# Tuning a helical minibinder against an ArsR-type protein

The target is an HTH arsR-type domain-containing protein from Exiguobacterium, a member of the helix-turn-helix family. The site lies mostly on its helices and combines hydrophobic side chains with charged ones, many of them acidic.

Target sequence: MDSRHTEEQADLLALQKFQHNFENSLKSSIIYLLRDGALTIGELEQRIDQSHGQILEQLQELIEDGLVIQQMSEKVHGLAYYLTAPAEDLVRQFKESIRWSKQHIRY

Starting binder sequence: SSSSGSISREEAERRLLALARRARRAELEYERARRRAGGDEEAEAEARRRYFRTGFQIMSEVRRTMRLAQ

Co-folded model of the target and the binder:
């Protein structure tokens, strides 16, 4: 019985779980989608396979976290959602533009 | 393939184990920070920002490690 081997197996399982949860996280999907510019709630709903209420709840938490701002947009005559500078820094570190929350993003 | 910039399977496994430990620490630190915040909205927001920062870094490194191991 080797506790190091068992601990390494637990670590790899935790990484797989972390990757799965993070990629399927609705907040992560929203942040990723906003990387190219502001979107409305309707545009987010078109790209995320989640309910309107779930998306709105997560947007509210992201606003409280200082990662997203909601502003009236003259372009769409309504509310649009933008990444803040701290959130843009997070996404820049990821360096890729491909989707990593495929289960939450529709094509 | 003998392309430059590849790594061995053993090196990739070593890097993935290090990333796994970092992911485990990030989850535990997030859980602890949430409990310590005790409903303080600013403390919870800071914990979430740190968790997302660490998560993006880990995912980028996992993807890079997997690509280099091909």
């Amino acid at each position: 019985m080797d506790s190091r081997h068992t601990e390494e197996q637990a670590d790899l399982l935790a990484l797989q779980k972390f990757q799965h949860n993070f990629e399927n996280s609705l907040k992560s999907s929203i942040i990723y989608l906003l990387r190219d510019g502001a979107l409305t709630i309707g545009e987010l709903e078109q790209r995320i396979d989640q309910s309107h209420g779930q998306i709105l709840e997560q947007l509210q938490e992201l606003i409280e976290d200082g990662l997203v701002i909601q502003q009236m947009s003259e372009k769409v005559h309504g509310l649009a959602y933008y990444l803040t500078a701290p959130a843009e820094d997070l996404v820049r570190q990821f360096k890729e533009s491909i989707r990593w929350s495929k289960q939450h993003i529709r094509y | 393939s003998s392309s430059s910039g590849s790594i061995s399977r053993e090196e990739a496994e070593r890097r993935l184990l290090a990333l796994a430990r970092r992911a485990r620490r990030a989850e535990l630190e997030y859980e602890r920070a949430r409990r310590r915040a005790g409903g303080d909205e600013e403390a919870e927001a800071e914990a979430r920002r740190r968790y997302f920062r660490t998560g993006f870094q880990i995912m980028s490194e996992v993807r890079r490690t997997m690509r280099l191991a091909q």

All structures and outcomes here are computational predictions, with no experimental check behind them.

The 70-residue binder meets the target with two helices. On helix 1, L17, A20, A23 and E27 lie along a target stretch that includes L12, L15 and F18, while R21 and R24 form salt bridges with target D11. On helix 2, Y51, F52, F56 and M59 meet a patch containing the target's F18, F22 and F94. Each round makes one or more swaps in the parent sequence, meaning the best design so far, and is judged against it. Swaps always name binder residues.

## Round 1: A23H+E27D

A23H+E27D is predicted to destabilize the complex severely. In the parent sequence, both helix 1 residues rest against target F18, but the variant cannot be placed reliably on the target. Histidine adds a rigid, polar ring, and aspartate holds its charge closer to the backbone than glutamate does. Either could be responsible.

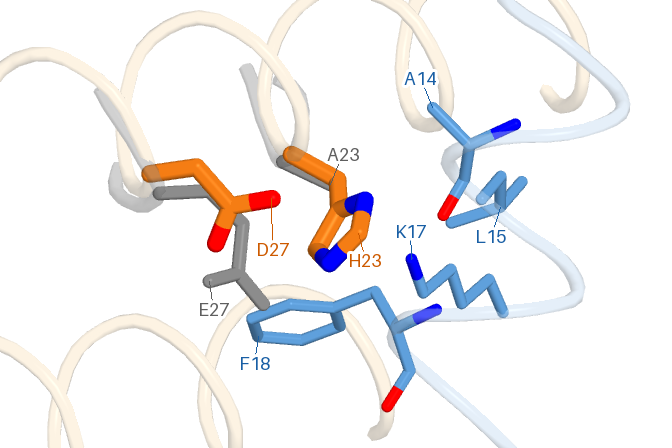
A23H+E27D is laid onto the parent pose near target A14, L15, K17 and F18, with old side chains gray, new ones orange and target residues blue. Dashes in these pictures mark polar contacts in a single prediction; some don't hold up in repeat predictions, and the text doesn't count them.

## Round 2: R21M+R48L

With R21M+R48L, the modelled interface deteriorates sharply. Binder R21 on helix 1 pairs with target D11, while R48 on helix 2 pairs with target D65, close to the like charge of target K27. The variant has no dependable pose. Neither hydrophobic replacement can form a salt bridge, which may outweigh any relief from repulsion.

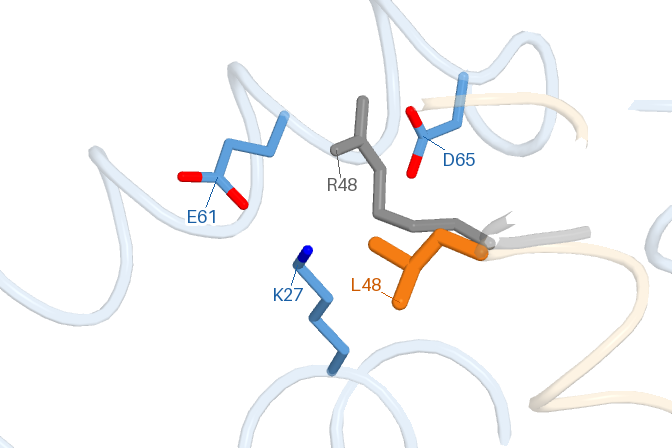
R48L is overlaid on the parent pose beside target K27, E61 and D65.

## Round 3: R48K

R48K is predicted to destabilize the complex. Lysine keeps the positive charge that arginine offers target D65, yet no convincing arrangement of the two chains emerges. Charge alone therefore seems insufficient in this parent sequence. Arginine's longer reach and broad hydrogen-bonding tip may matter too.

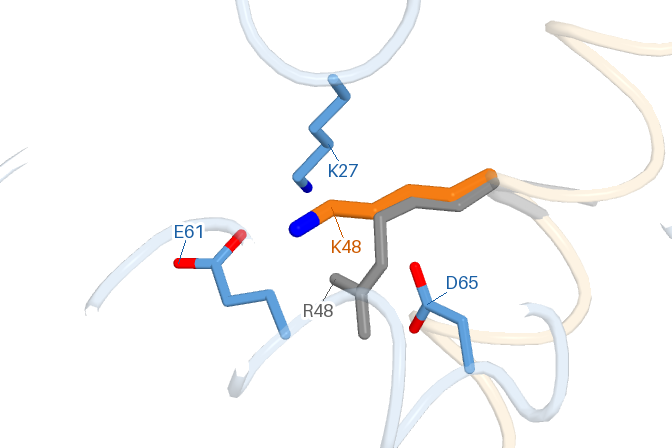
R48K is superimposed on the parent pose near target K27, E61 and D65.

## Round 4: A23K

The modelled interface deteriorates greatly with A23K. The small alanine on helix 1 touches target F18, whereas the lysine variant has no trustworthy placement. A positive charge may be unwelcome beside that hydrophobic ring, especially with target K17 nearby.

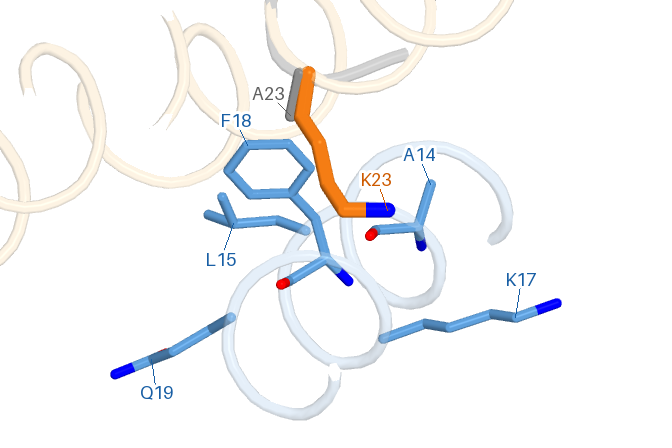
A23K is laid onto the parent pose among target A14, L15, K17, F18 and Q19.

## Round 5: A23L+E27Q

A23L+E27Q is predicted to destabilize the complex strongly. Both original residues contact target F18, and after the swaps the binder's position is uncertain. Leucine is hydrophobic, but its branched shape may fit poorly, or the charge lost at binder position 27 may be the problem. The starting design remains the parent sequence.

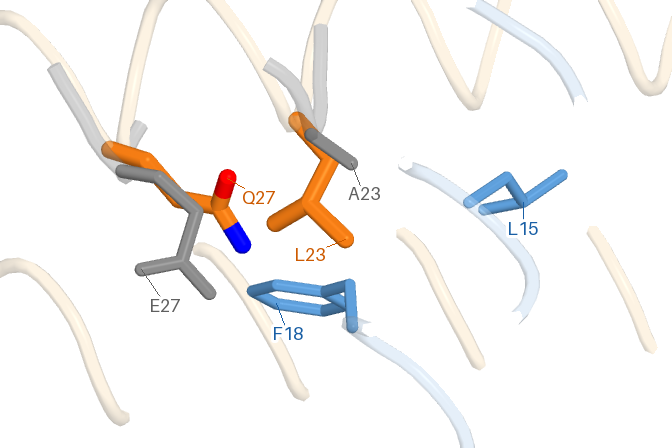
A23L+E27Q is overlaid on the parent pose next to target L15 and F18.

## Round 6: A23M+F56W

With A23M+F56W, the modelled interface improves greatly. Where alanine reaches only target F18, binder M23 lies across A14, L15 and F18. Methionine is hydrophobic, unbranched and flexible, so it may follow this surface better than histidine, lysine or leucine. On helix 2, position 56 trades target F22, I31, F94 and W100 for L67, keeping L90.

The whole binder shifts as well. Its E27 leaves target F18 for a salt bridge with K17, and its R24 settles against target A10 and D11. Binder F52 loses target K27, and binder I58 loses target F18. This round cannot divide the credit between the swaps, and both enter the parent sequence.

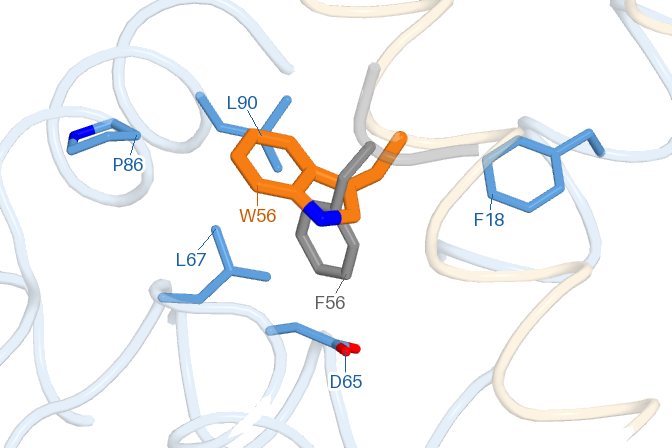
F56W is shown with the old binder laid onto the new pose, near target F18, D65, L67, P86 and L90.

## Round 7: E27K

E27K is predicted to destabilize the complex. The salt bridge from helix 1 to target K17 disappears, and the new lysine finds no lasting partner, plausibly because the like charges repel. The pose moves, bringing binder W56 onto target F22 and binder V62 onto target L15. However, binder R21 loses its bridge to target D11, and binder F52 leaves target S25.

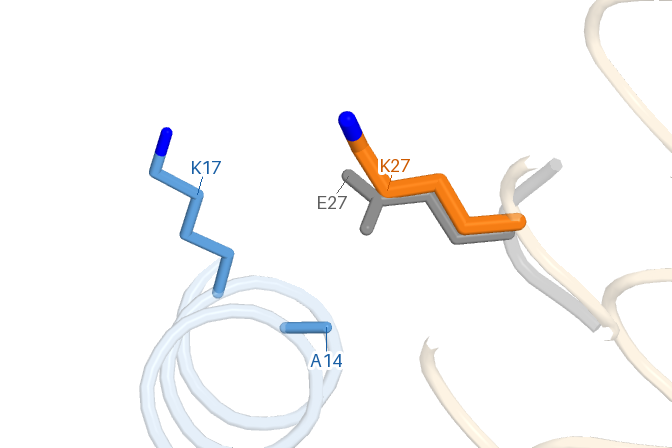
E27K is shown beside target A14 and K17.

## Round 8: R63N

R63N is predicted to stabilize the complex. On helix 2, asparagine keeps arginine's contact with target Q93 and adds a hydrogen bond to target S97. Nearby, binder V62 gains contact with target L15. A short, neutral amide may suit these uncharged polar neighbours better than a long, charged chain. R63N joins A23M+F56W in the parent sequence.

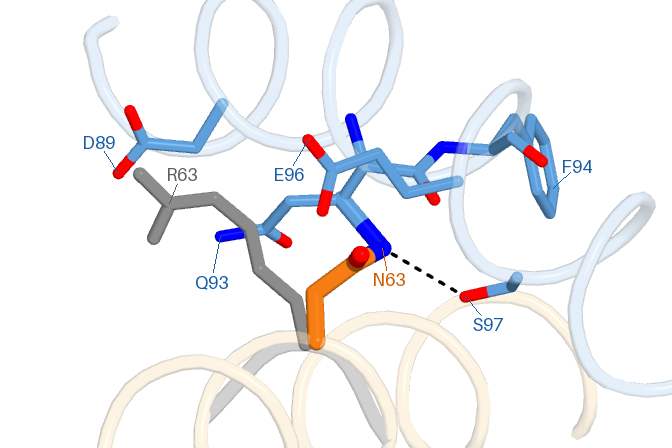
R63N appears with target D89, Q93, F94, E96 and S97.

## Round 9: R24Q

After R24Q, the modelled interface deteriorates severely. Binder R24 on helix 1 forms salt bridges with target E7 and D11 and lies against A10, D11 and A14. The glutamine variant yields no reliable pose. Being shorter and neutral, glutamine probably cannot replace a residue that supplies both packing and a countercharge to this acidic patch.

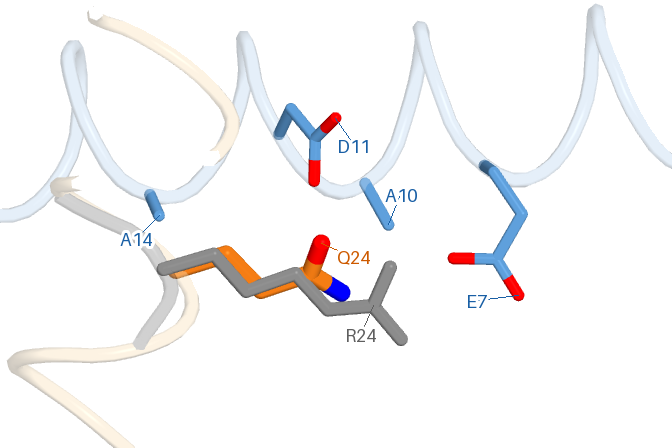
R24Q is laid onto the parent pose near target E7, A10, D11 and A14.

## Round 10: A20L+M59L

A large destabilization of the complex is predicted for A20L+M59L. Binder A20 on helix 1 nestles among target D11, L12 and L15, while M59 on helix 2 touches target L15, F18 and Q19. With both leucines present, the docking becomes uncertain. One may crowd a space sized for alanine, and the other may lack methionine's flexibility, but neither is tested alone.

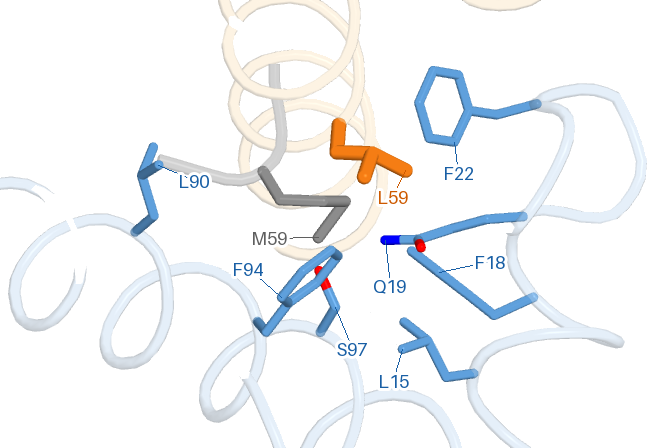
M59L is shown with target residues including L15, F18, Q19, F22 and F94.

## Round 11: L16E+R53E

The modelled interface deteriorates sharply with L16E+R53E. On helix 1, L16 contacts target W100, whereas E16 only grazes target L15. On helix 2, R53 rests against target D65, and E53 puts a negative charge beside that acid. Binder W56 and M59 gain target F22, though M59 loses target L15. Lost hydrophobic packing and new repulsion are both plausible causes.

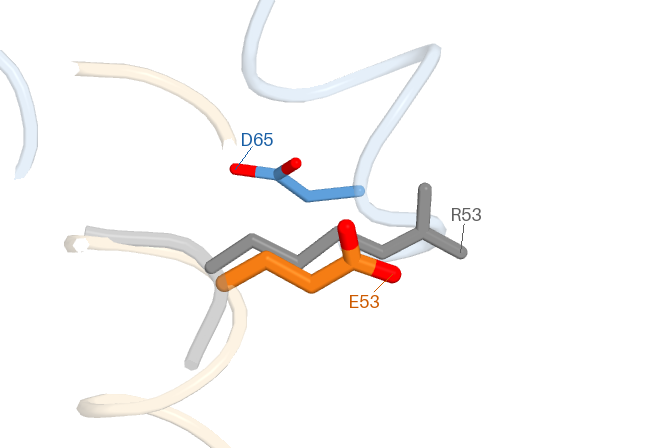
R53E is shown next to target D65.

## Round 12: R21H+R49S

R21H+R49S is predicted to destabilize the complex. Binder H21 still touches target D11, but offers a hydrogen bond in place of the salt bridge. On helix 2, R49 lies against target E61 and pairs with its charge, while S49 merely brushes target D65. Each swap removes a positive partner for a target acid, so either may contribute.

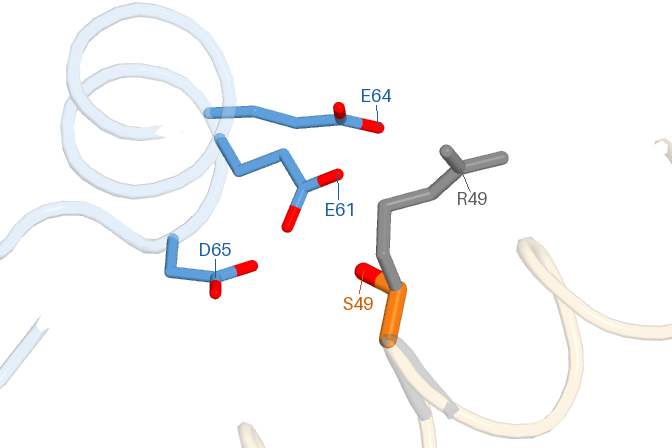
R49S appears beside target E61, E64 and D65.

## Round 13: F52Y+M66H

With F52Y+M66H, both on helix 2, the modelled interface deteriorates. Tyrosine keeps phenylalanine's contacts with target F18 and F22, so those contacts do not explain the result. Binder M66 rests on target W100, but H66 has no consistent partner, and binder M59 loses target L15. The cost may come from that lost packing or from placing a hydroxyl in hydrophobic surroundings.

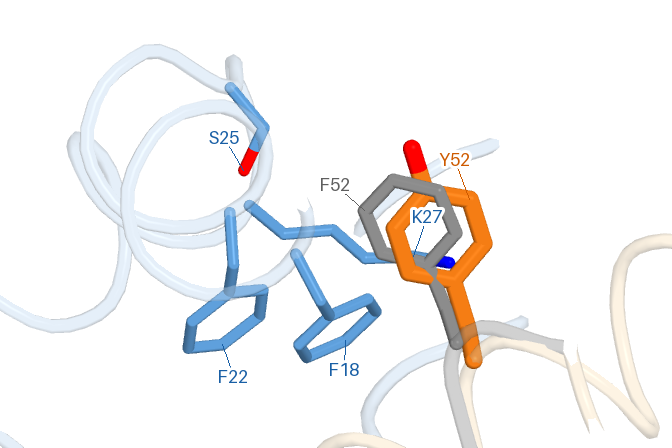
F52Y is shown among target F18, F22, S25 and K27.

## Round 14: W56F

W56F, which restores the starting residue, is predicted to stabilize the complex. Tryptophan touches target D65, L67 and L90. Phenylalanine keeps these and adds target F18, F22, K27 and L62, suggesting that the smaller ring seats more deeply. Binder Y51 gains packing and a hydrogen bond with target N21, although binder M59 and V62 lose target L15.

W56F is carried into the parent sequence. It also suggests that A23M drives the gain in round 6, though the intervening R63N makes this an indirect test.

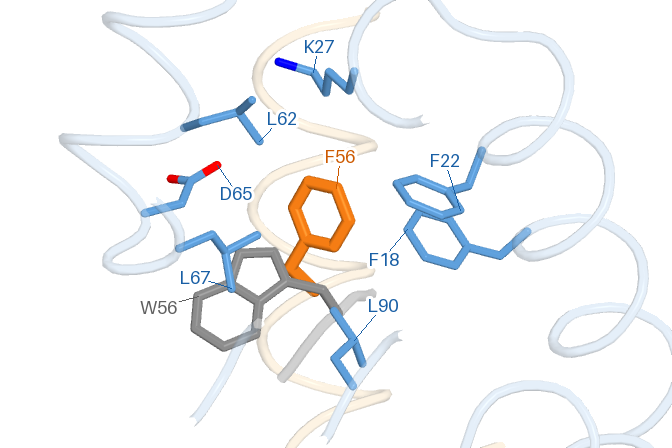
W56F is shown with target F18, F22, K27, L62, D65, L67 and L90.

## Round 15: E27I

The modelled interface deteriorates greatly with E27I. Glutamate on helix 1 both lies against target K17 and forms a salt bridge with it. Isoleucine touches target A14 and K17 but has no charge to offer. Together with E27K, this points to the charge pair as the useful feature here.

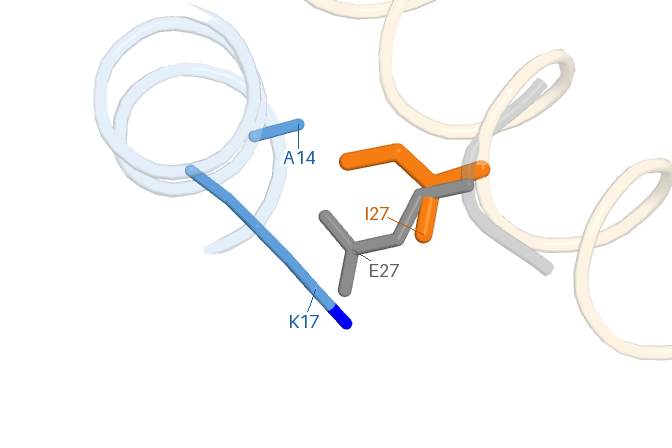
E27I appears beside target A14 and K17.

## Round 16: M59G+V62T

M59G+V62T is predicted to destabilize the complex severely. On helix 2, M59 sits against target F18 and F94, while V62 only skims target L15. The variant cannot be positioned with confidence. Glycine removes a hydrophobic side chain and tends to loosen helices, making it the likelier cause, but the polar threonine may contribute.

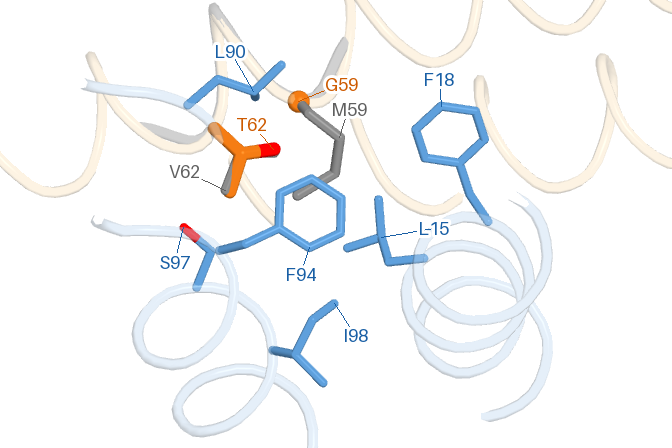
M59G+V62T is laid onto the parent pose near target L15, F18, L90, F94, S97 and I98.

## The final design

The best design is the one from round 14, which differs from the start by A23M+R63N.

Final binder sequence: SSSSGSISREEAERRLLALARRMRRAELEYERARRRAGGDEEAEAEARRRYFRTGFQIMSEVNRTMRLAQ

Its modelled interface is much improved over the start and is predicted with confidence. Some roles have moved along the way: binder R49 now forms salt bridges with target E64 and D65, while neither R48 nor N63 is among the binder's main contacts.

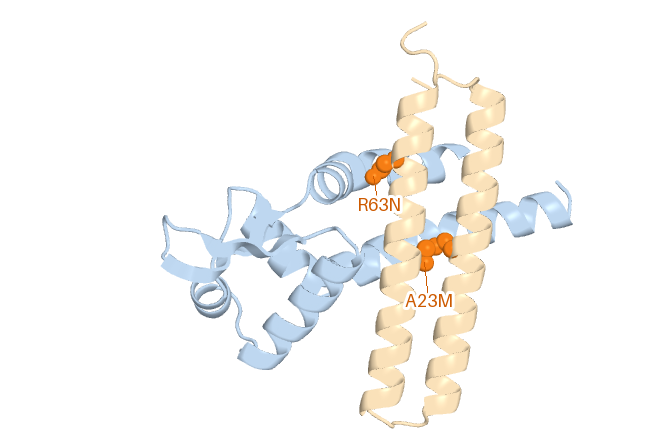
The final complex shows the target in pale blue and the binder in pale orange, with the A23M+R63N side chains as orange spheres.

## What this target wants from a binder

The predictions favor a hydrophobic centre built around target F18. Binder helix 1 supplies leucine at 17, a small alanine at 20 and a flexible methionine at 23. Helix 2 supplies phenylalanines at 52 and 56, methionine at 59, and a tyrosine at 51 that can hydrogen-bond to target N21.

Around that centre, they favor complementary charges: binder arginines at 21 and 24 for target D11, glutamate at 27 for target K17, and arginines at 49 and 53 for the target's acidic E61, E64 and D65 patch. Arginine is also preferred to lysine at binder position 48 in the starting design, and asparagine is preferred to arginine at 63.

The clearest things to avoid, on these predictions, are lysine at binder position 23, loss of charge at 24 or 27, and tryptophan in place of phenylalanine at 56. Paired swaps add less certain warnings against bulk at 20, an acid facing target D65, and removing hydrophobic side chains at 16, 59 or 66.